Biochemist: The target is an aegerolysin-type hemolysin from Aspergillaceae, with this sequence: MKPTTICSFLLATGTALAMPAKRAEKPITISGLFASQIDQQGYITFKLNDPNYNDVTGANVIWHRPGSPLEGARTSDSAYYVQFPGGVNDISVFTLQLQRVNGTEKVSFTLNDNGSGHAPGTKWLCNTETGTQTVKKCHYDGDITL

The starting design is a 63-residue minibinder: QKYSKKQMKKYIDELEEQIKKRKVSKELLKAFDKLKSKFEKVKNDDDMYEVLDLYINVLYLLQ

Backbone model:
């Protein structure tokens, strides 16, 4: 019997406990990516699907000052650190990094509205409303596949 | 612990100060009261995730 065998009764002969190694890489999908910023406060929300681990989760990240979202941000299932290399000074342009807590997988991507979202190919779409407070809201048009 | 209860309290207190300085809707006040009530009852990470959802809803209403 191999050490990686059999997760259930129906799998008693062939399907081992899958090793959690990052051996086969299926794309990670980020969906519903949205951010809002009001004065010095903001939030970023998204859903994450990692088929390599059958992991479907979400993230809520908040901050009160530009640059540094809440320390220790993770997806709701705690499987990924959610990190912001360079901080989030303006939600129009920033880098988001996902790192698996119990692994070495690390992916990052940069969101850029390309100066108000009208350059060809721009998918990070931002709208700013000026009034009593300046409110900026951005969303990604579609899913991000990593 | 992915979110410190101490840090979240600080953020909720700062949000409360912003609300007190402004003329805000009754809907926002209701949402903020709900946020405070849930935060007082936080016992675990699932509760904290709900607190984050409620906090974001208050920010969404703050226009």

How does it sit on the target?

Structural biologist: This helical binder can't be placed with confidence. All the structures and binding effects we discuss are computed predictions, not measurements. Each mutant is built on, and compared with, the best design so far, which we'll call the template.

Biochemist: Does Y11E with I56L improve or worsen binding?

Structural biologist: It's predicted to worsen it. The binder's first helix trades a ring for an acid, and its third helix gets a differently branched hydrophobic side chain. Neither design docks reliably, so contacts can't explain the decline.

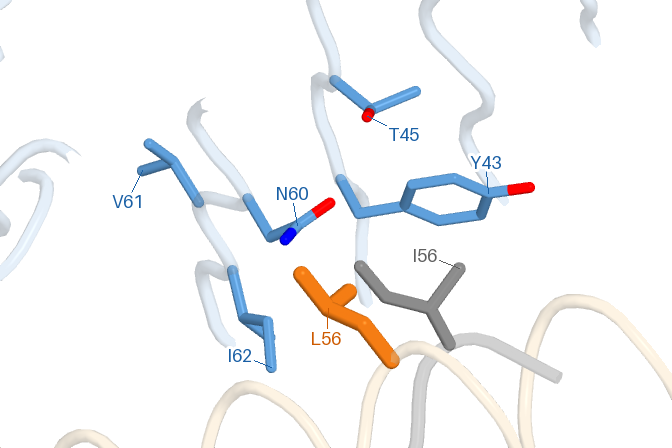
I56L near target Tyr43, Thr45, Asn60 and Ile62, with the old side chain gray, the new one orange and target residues blue. Throughout, dashed lines are the polar contacts of just the one model drawn; the discussion ignores those that don't recur across predictions.

Biochemist: Is the combination of Y3L, I56S and Q63H deleterious?

Structural biologist: Yes, the prediction is deleterious. The binder loses an aromatic ring at 3 and a hydrophobic side chain at 56, and now ends in histidine. Its placement stays uncertain, as does the cause.

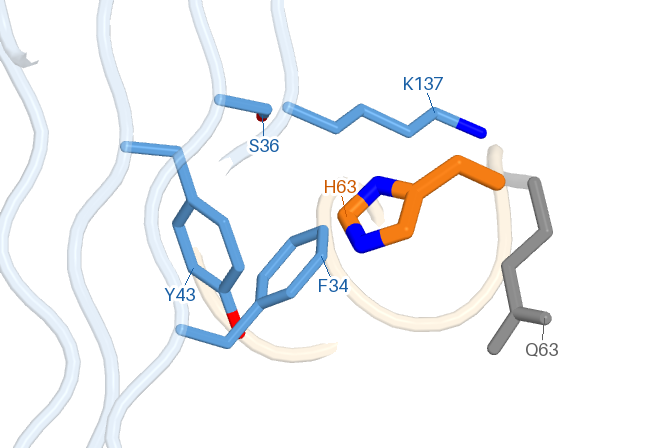
Q63H beside target Ser36, Tyr43 and Lys137, with the old binder laid onto the new pose.

Biochemist: What is the expected outcome of M8T, D53Q and Y60F?

Structural biologist: Probably diminished binding. These edits shorten one side chain, neutralize another and remove a hydroxyl, but there's no dependable interface to interpret. The starting design remains the template.

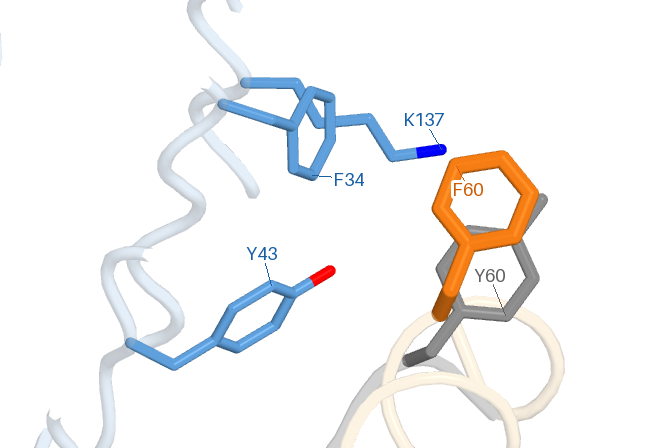
Y60F near target Phe34, Tyr43 and Lys137.

Biochemist: How does binding shift, if at all, with Y11F and E14R?

Structural biologist: Predicted binding shifts sharply upward, and this becomes the template. A definite pose emerges, with binder Phe11 against target Ile62, Trp63 and His64, and binder Arg14 against that same histidine. Dropping the hydroxyl may make the ring easier to bury, while arginine offers longer reach and the opposite charge to glutamate. The credit belongs to the pair.

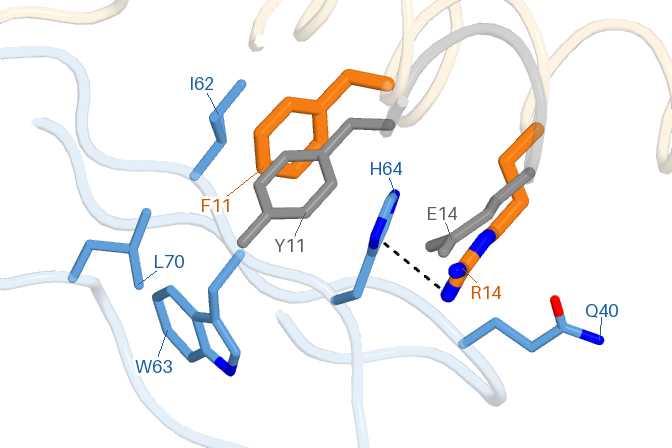
Y11F and E14R with target Gln40, Ile62, Trp63 and His64.

Biochemist: Compared with that template, does the Y3F, R14K mutant bind better?

Structural biologist: No, modelled binding declines steeply. In the template, binder Tyr3 rests on target Ile62 and hydrogen-bonds to its backbone. Phenylalanine lacks the hydroxyl for that, and lysine lacks the flat guanidinium of binder Arg14, which lies by target His64. Either loss could explain why the pose becomes uncertain.

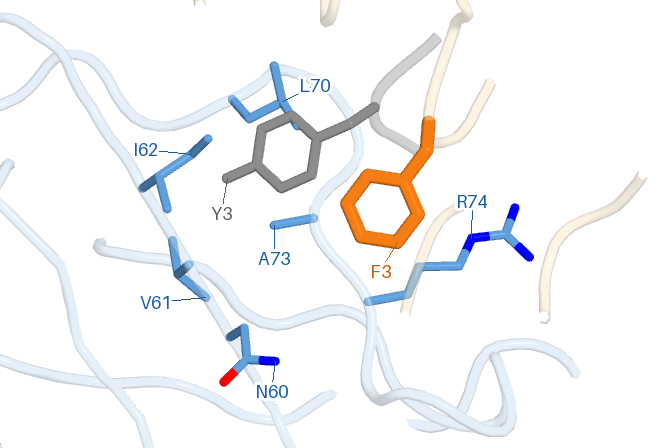
Y3F among target Asn60, Ile62, Leu70 and Ala73.

Biochemist: If we introduce F11M, Y49F and Y60K, should we expect improvement?

Structural biologist: No, expect a large decline. Binder Met11 keeps the ring's partners and adds target Leu70. Binder Tyr49 lies across target Gly58, Ala59, Asn60 and Ser76, whereas phenylalanine retains only the serine. Binder Lys60 leans on target Tyr43, which the old tyrosine only grazes. These contacts don't identify a culprit.

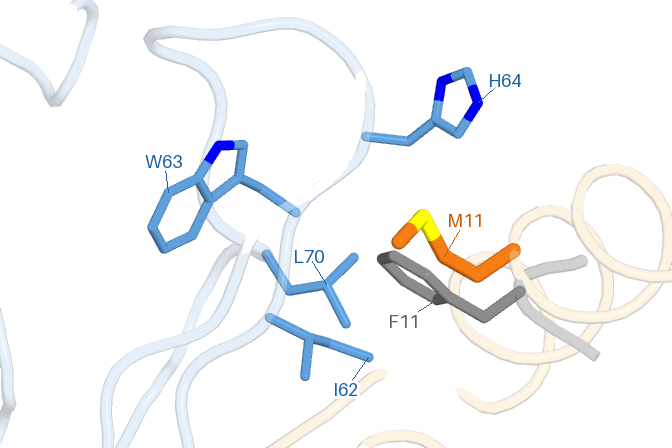
F11M beside target Ile62, Trp63, His64 and Leu70.

Biochemist: Do Q1M and F11L improve or worsen binding?

Structural biologist: They worsen it greatly in the prediction, leaving no reliable pose. Binder Gln1 only brushes target Ala73, so I suspect position 11, where leucine may not replace the ring's broad face against target Ile62, Trp63 and His64.

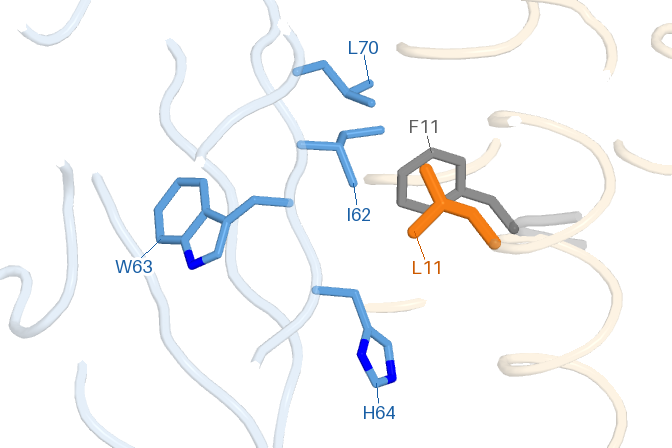
F11L with target Ile62, Trp63, His64 and Leu70.

Biochemist: Is Y49G with L52T deleterious?

Structural biologist: Yes, severely so by prediction, and the binder no longer docks convincingly. Glycine removes the side chain at 49 and tends to loosen helices. Threonine is shorter and more polar than binder Leu52, which covers target Asn60 and Ile62. Both helix stability and packing may suffer.

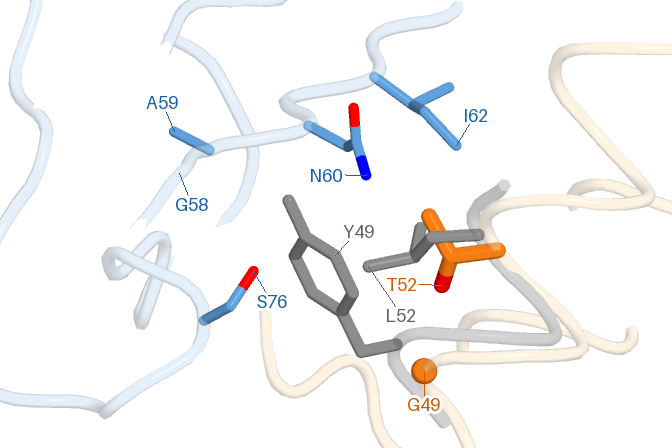
Y49G and L52T near target Gly58, Asn60, Ile62 and Ser76.

Biochemist: What outcome is expected from Y55S and L59F?

Structural biologist: Probably much weaker binding, with no settled pose. Binder Tyr55 contacts target Ile62, and binder Leu59 fits against target Gln41 and Tyr43. Serine might leave a gap at the first site, while phenylalanine might crowd the second.

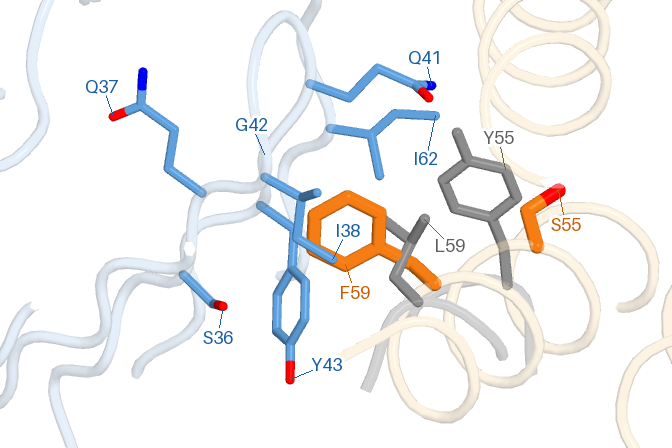
L59F and Y55S with target Ile38, Gln41, Tyr43 and Ile62.

Biochemist: Does binding shift with Y49N, L52H and Y55Q?

Structural biologist: Computed binding shifts far downward, and the placement becomes unreliable. Polar side chains replace much of the third helix's packing face. Binder Leu52 and Tyr55 both meet target Ile62 in the template, so losing hydrophobic cover there is a plausible cause.

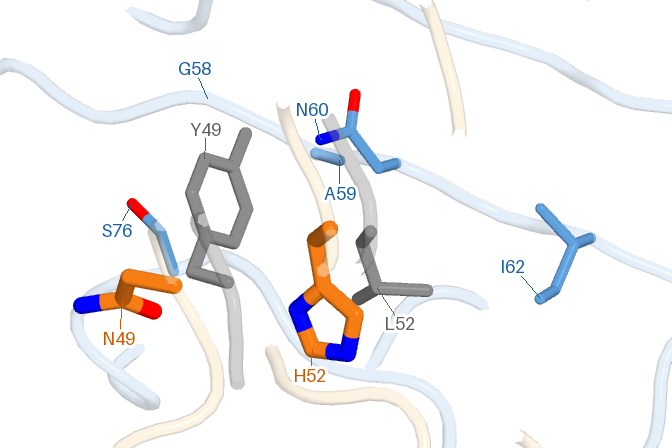
Y49N and L52H near target Asn60, Ile62 and Ser76, with the mutant laid onto the template's pose.

Biochemist: Against the template, does Q18H with Q63F improve binding?

Structural biologist: No, predicted binding falls a long way, with no trustworthy pose. Binder Gln18 touches target Gln40 and hydrogen-bonds to target Gln41, while binder Gln63 sits against target Ile38, Val135 and Lys137. Rigid rings may fit poorly where these flexible amides lie.

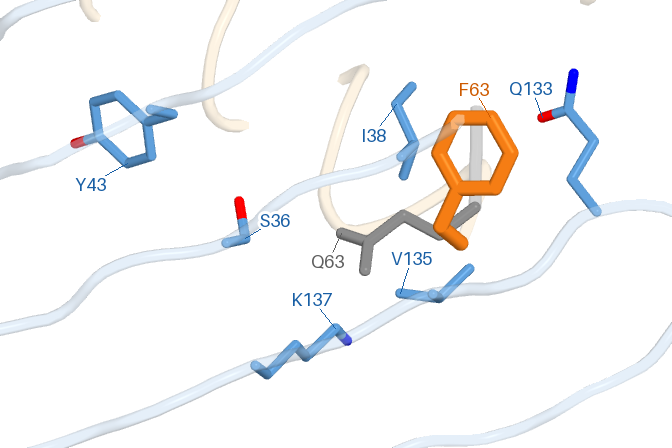
Q63F among target Ser36, Ile38, Val135 and Lys137.

Biochemist: Should we expect a better binder from F11H and R22H?

Structural biologist: No, expect a much poorer one. Binder His11 keeps target Ile62 and His64 but exchanges Trp63 for Leu70. Binder Arg22 hydrogen-bonds to target Gln133, whereas histidine finds no lasting partner. The more polar ring at 11 or the shorter reach at 22 could be responsible.

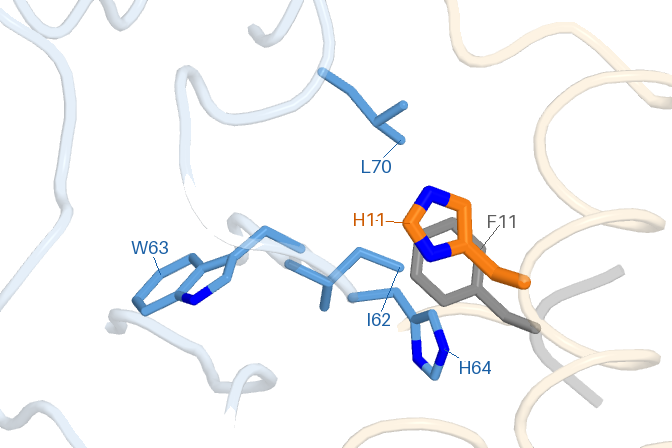
F11H beside target Ile62, Trp63, His64 and Leu70.

Biochemist: Do R22Y and Y49L improve or worsen binding?

Structural biologist: They improve predicted binding, and both enter the template. Binder Tyr22 gives up the arginine's hydrogen bond and lies against target Thr132 and Gln133. Binder Leu49 retains only target Ser76, suggesting that tyrosine's wider footprint is dispensable here. Elsewhere, binder Gln18 gains a hydrogen bond to target Gln133, and binder Met8 leaves target Ile62. I can't separate the edits' contributions.

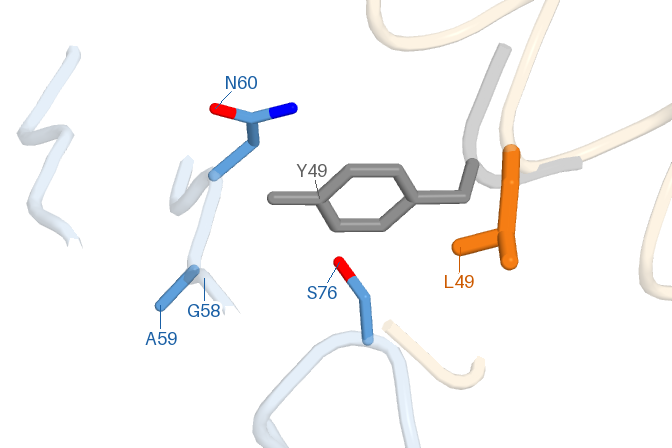
Y49L near target Gly58, Ala59, Asn60 and Ser76.

Biochemist: Are K2M, Q7E and Y55F together deleterious?

Structural biologist: No, they're predicted to be advantageous, and they carry forward. Binder Lys2 only skims target Gly72 and Ser78, while methionine settles against target Ala73 and Arg74. Binder position 7 still just grazes target Leu70. Binder Phe55 keeps target Ile62 but loses the tyrosine's hydrogen bond to target Gln41.

Meanwhile, binder Lys10 reaches target His64, binder Arg14 gains hydrogen bonds to the backbone of target Gln40 and Arg65, and binder Gln18 releases target Gln133. The new packing and backbone bonds may outweigh the losses.

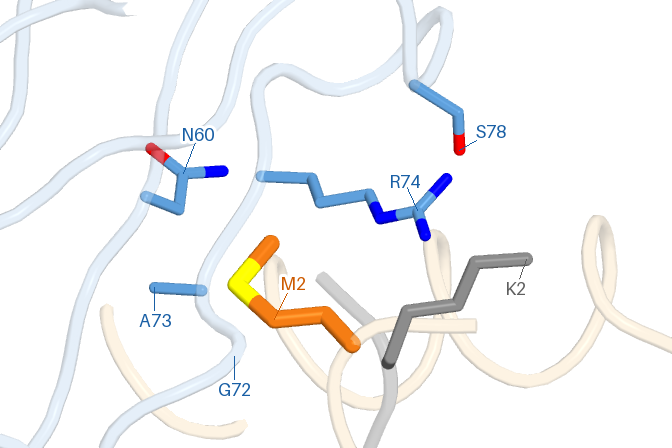
K2M with target Gly72, Ala73, Arg74 and Ser78.

Biochemist: What is the expected outcome of K10E and F55L?

Structural biologist: Probably diminished binding. Binder Glu10 loses the lysine's contact with target His64, although the smaller Leu55 still reaches target Ile62. Hydrogen bonds from binder Tyr3 to target Ile62 and from binder Arg14 to target Gln40 disappear. New contacts along the target loop from Leu70 to Ala73 apparently don't compensate.

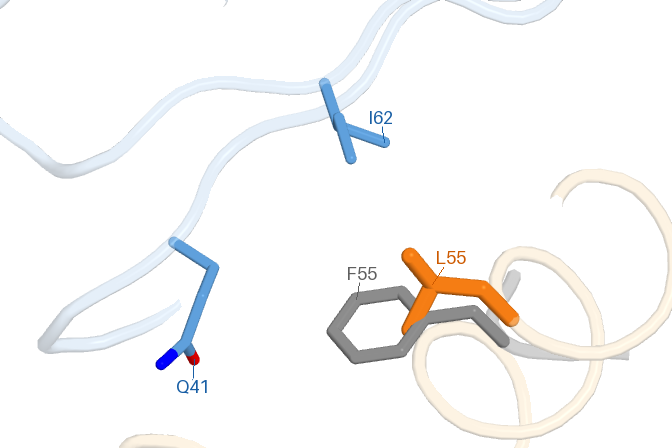
F55L beside target Gln41 and Ile62.

Biochemist: Which way, if any, does binding shift with E7I and Q63M?

Structural biologist: Steeply downward in the prediction, with the pose unresolved. Binder Glu7 is peripheral, but in this template binder Gln63 hydrogen-bonds to target Ser36 and Tyr43. Methionine can't reproduce an amide's bonding, which may explain the decline.

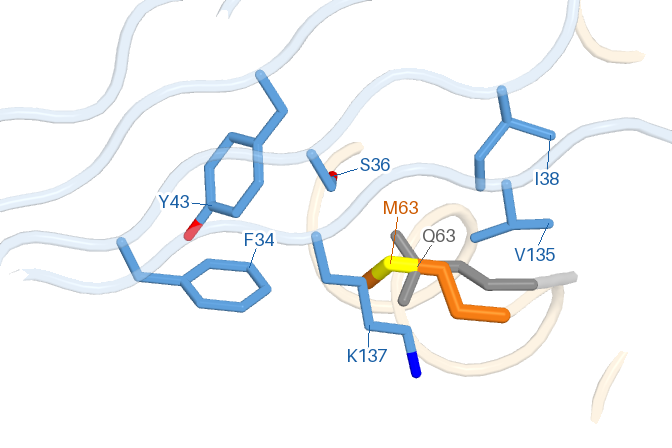
Q63M among target Ser36, Tyr43, Val135 and Lys137.

Biochemist: Does the E7L, L52M, I56E mutant improve on the template?

Structural biologist: No, computed binding declines heavily, and no clear pose remains. Binder Ile56 nestles among target Tyr43, Thr45, Asn60 and Ile62, sharing the last two with binder Leu52. Burying a charge there would probably be costly, though the other edits may contribute.

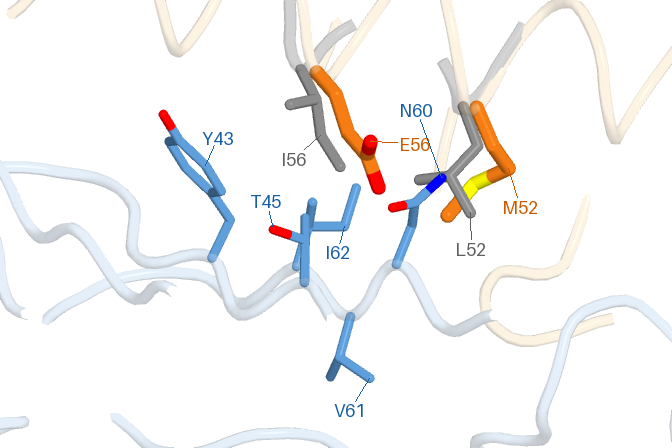
I56E and L52M near target Tyr43, Thr45, Asn60 and Ile62, with the mutant laid onto the template's pose.

Biochemist: If we introduce Q18L and L59M, should the binder improve?

Structural biologist: No, expect a decline. Binder Leu18 touches target Ile38, Asp39 and Gln41, but loses the hydrogen bond to Gln41. Binder Met59 adds target Ile38 to the leucine's partners, and binder Lys21 forms a salt bridge with target Asp39. However, binder Lys10 leaves target His64, and binder Arg14 loses its hydrogen bonds to target Gln40. That polar network may matter more than the added contacts.

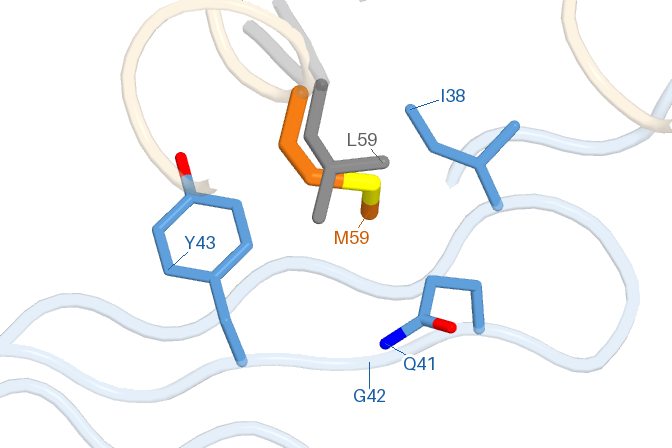
L59M with target Ile38, Gln41 and Tyr43.

Biochemist: Do F11R, Y22F and L52M improve or worsen binding?

Structural biologist: They greatly worsen predicted binding, and the binder moves. Its Arg11 keeps target Ile62 and hydrogen-bonds to the backbone of target Asn60, abandoning Trp63 and His64. Binder Phe22 loses hold of target Thr132 and Gln133, and binder Met52 swaps target Ile62 for Tyr43. Binder Tyr3 and Arg14 also lose bonds to the target backbone. A charge at 11 might drive this rearrangement, but no edit is isolated.

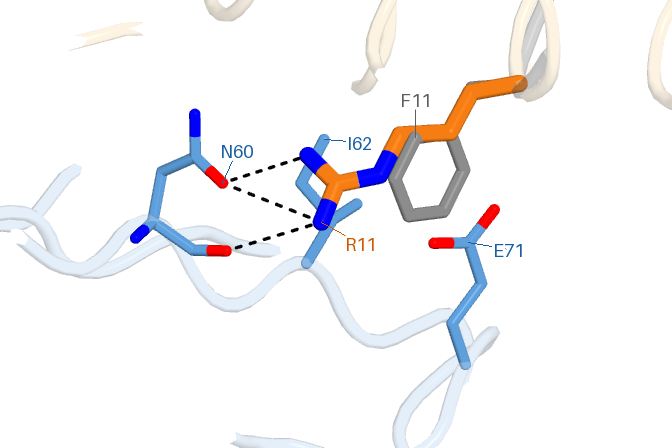
F11R near target Asn60, Ile62 and Glu71, with the old binder laid onto the new pose.

Biochemist: Which design comes out best overall?

Structural biologist: The one carrying K2M, Q7E, Y11F, E14R, R22Y, Y49L and Y55F. It has a confidently modelled interface and far better predicted binding than the start. Its sequence is: QMYSKKEMKKFIDRLEEQIKKYKVSKELLKAFDKLKSKFEKVKNDDDMLEVLDLFINVLYLLQ

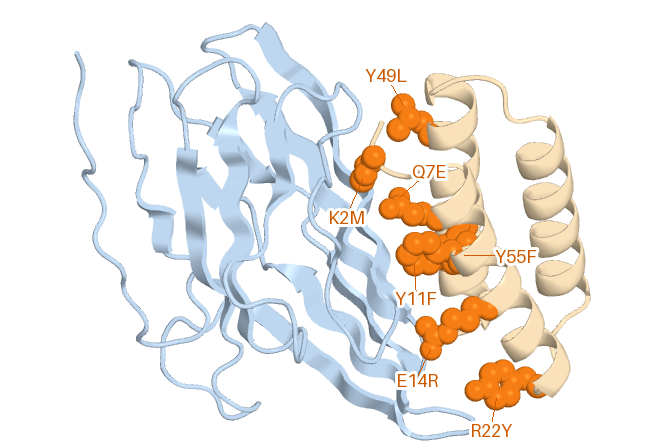
The final complex, with the target pale blue, the binder pale orange and side chains that differ from the start as orange spheres.

Biochemist: So what does this target want from a binder?

Structural biologist: The predictions favor hydrophobic cover around target Ile62. Binder Phe11 spans that residue, Trp63 and His64, while binder Met8, Leu52, Phe55 and Ile56 also close around the isoleucine. Binder Leu59 extends the packing to target Gln41 and Tyr43.

Around this patch, they favor hydrogen-bonding side chains: binder Tyr3 for the backbone of target Ile62, Arg14 for target Gln40, His64 and Arg65, Gln18 for target Gln41, and Gln63 for target Ser36 and Tyr43. At the edges, binder Met2, Tyr22 and Leu49 rest on target loops.

They disfavor replacing binder Phe11, making the third helix's packing face small, polar or charged, and exchanging those hydrogen-bonding side chains for hydrophobic ones. Because every mutant combines edits, each preference for a single position remains an inference.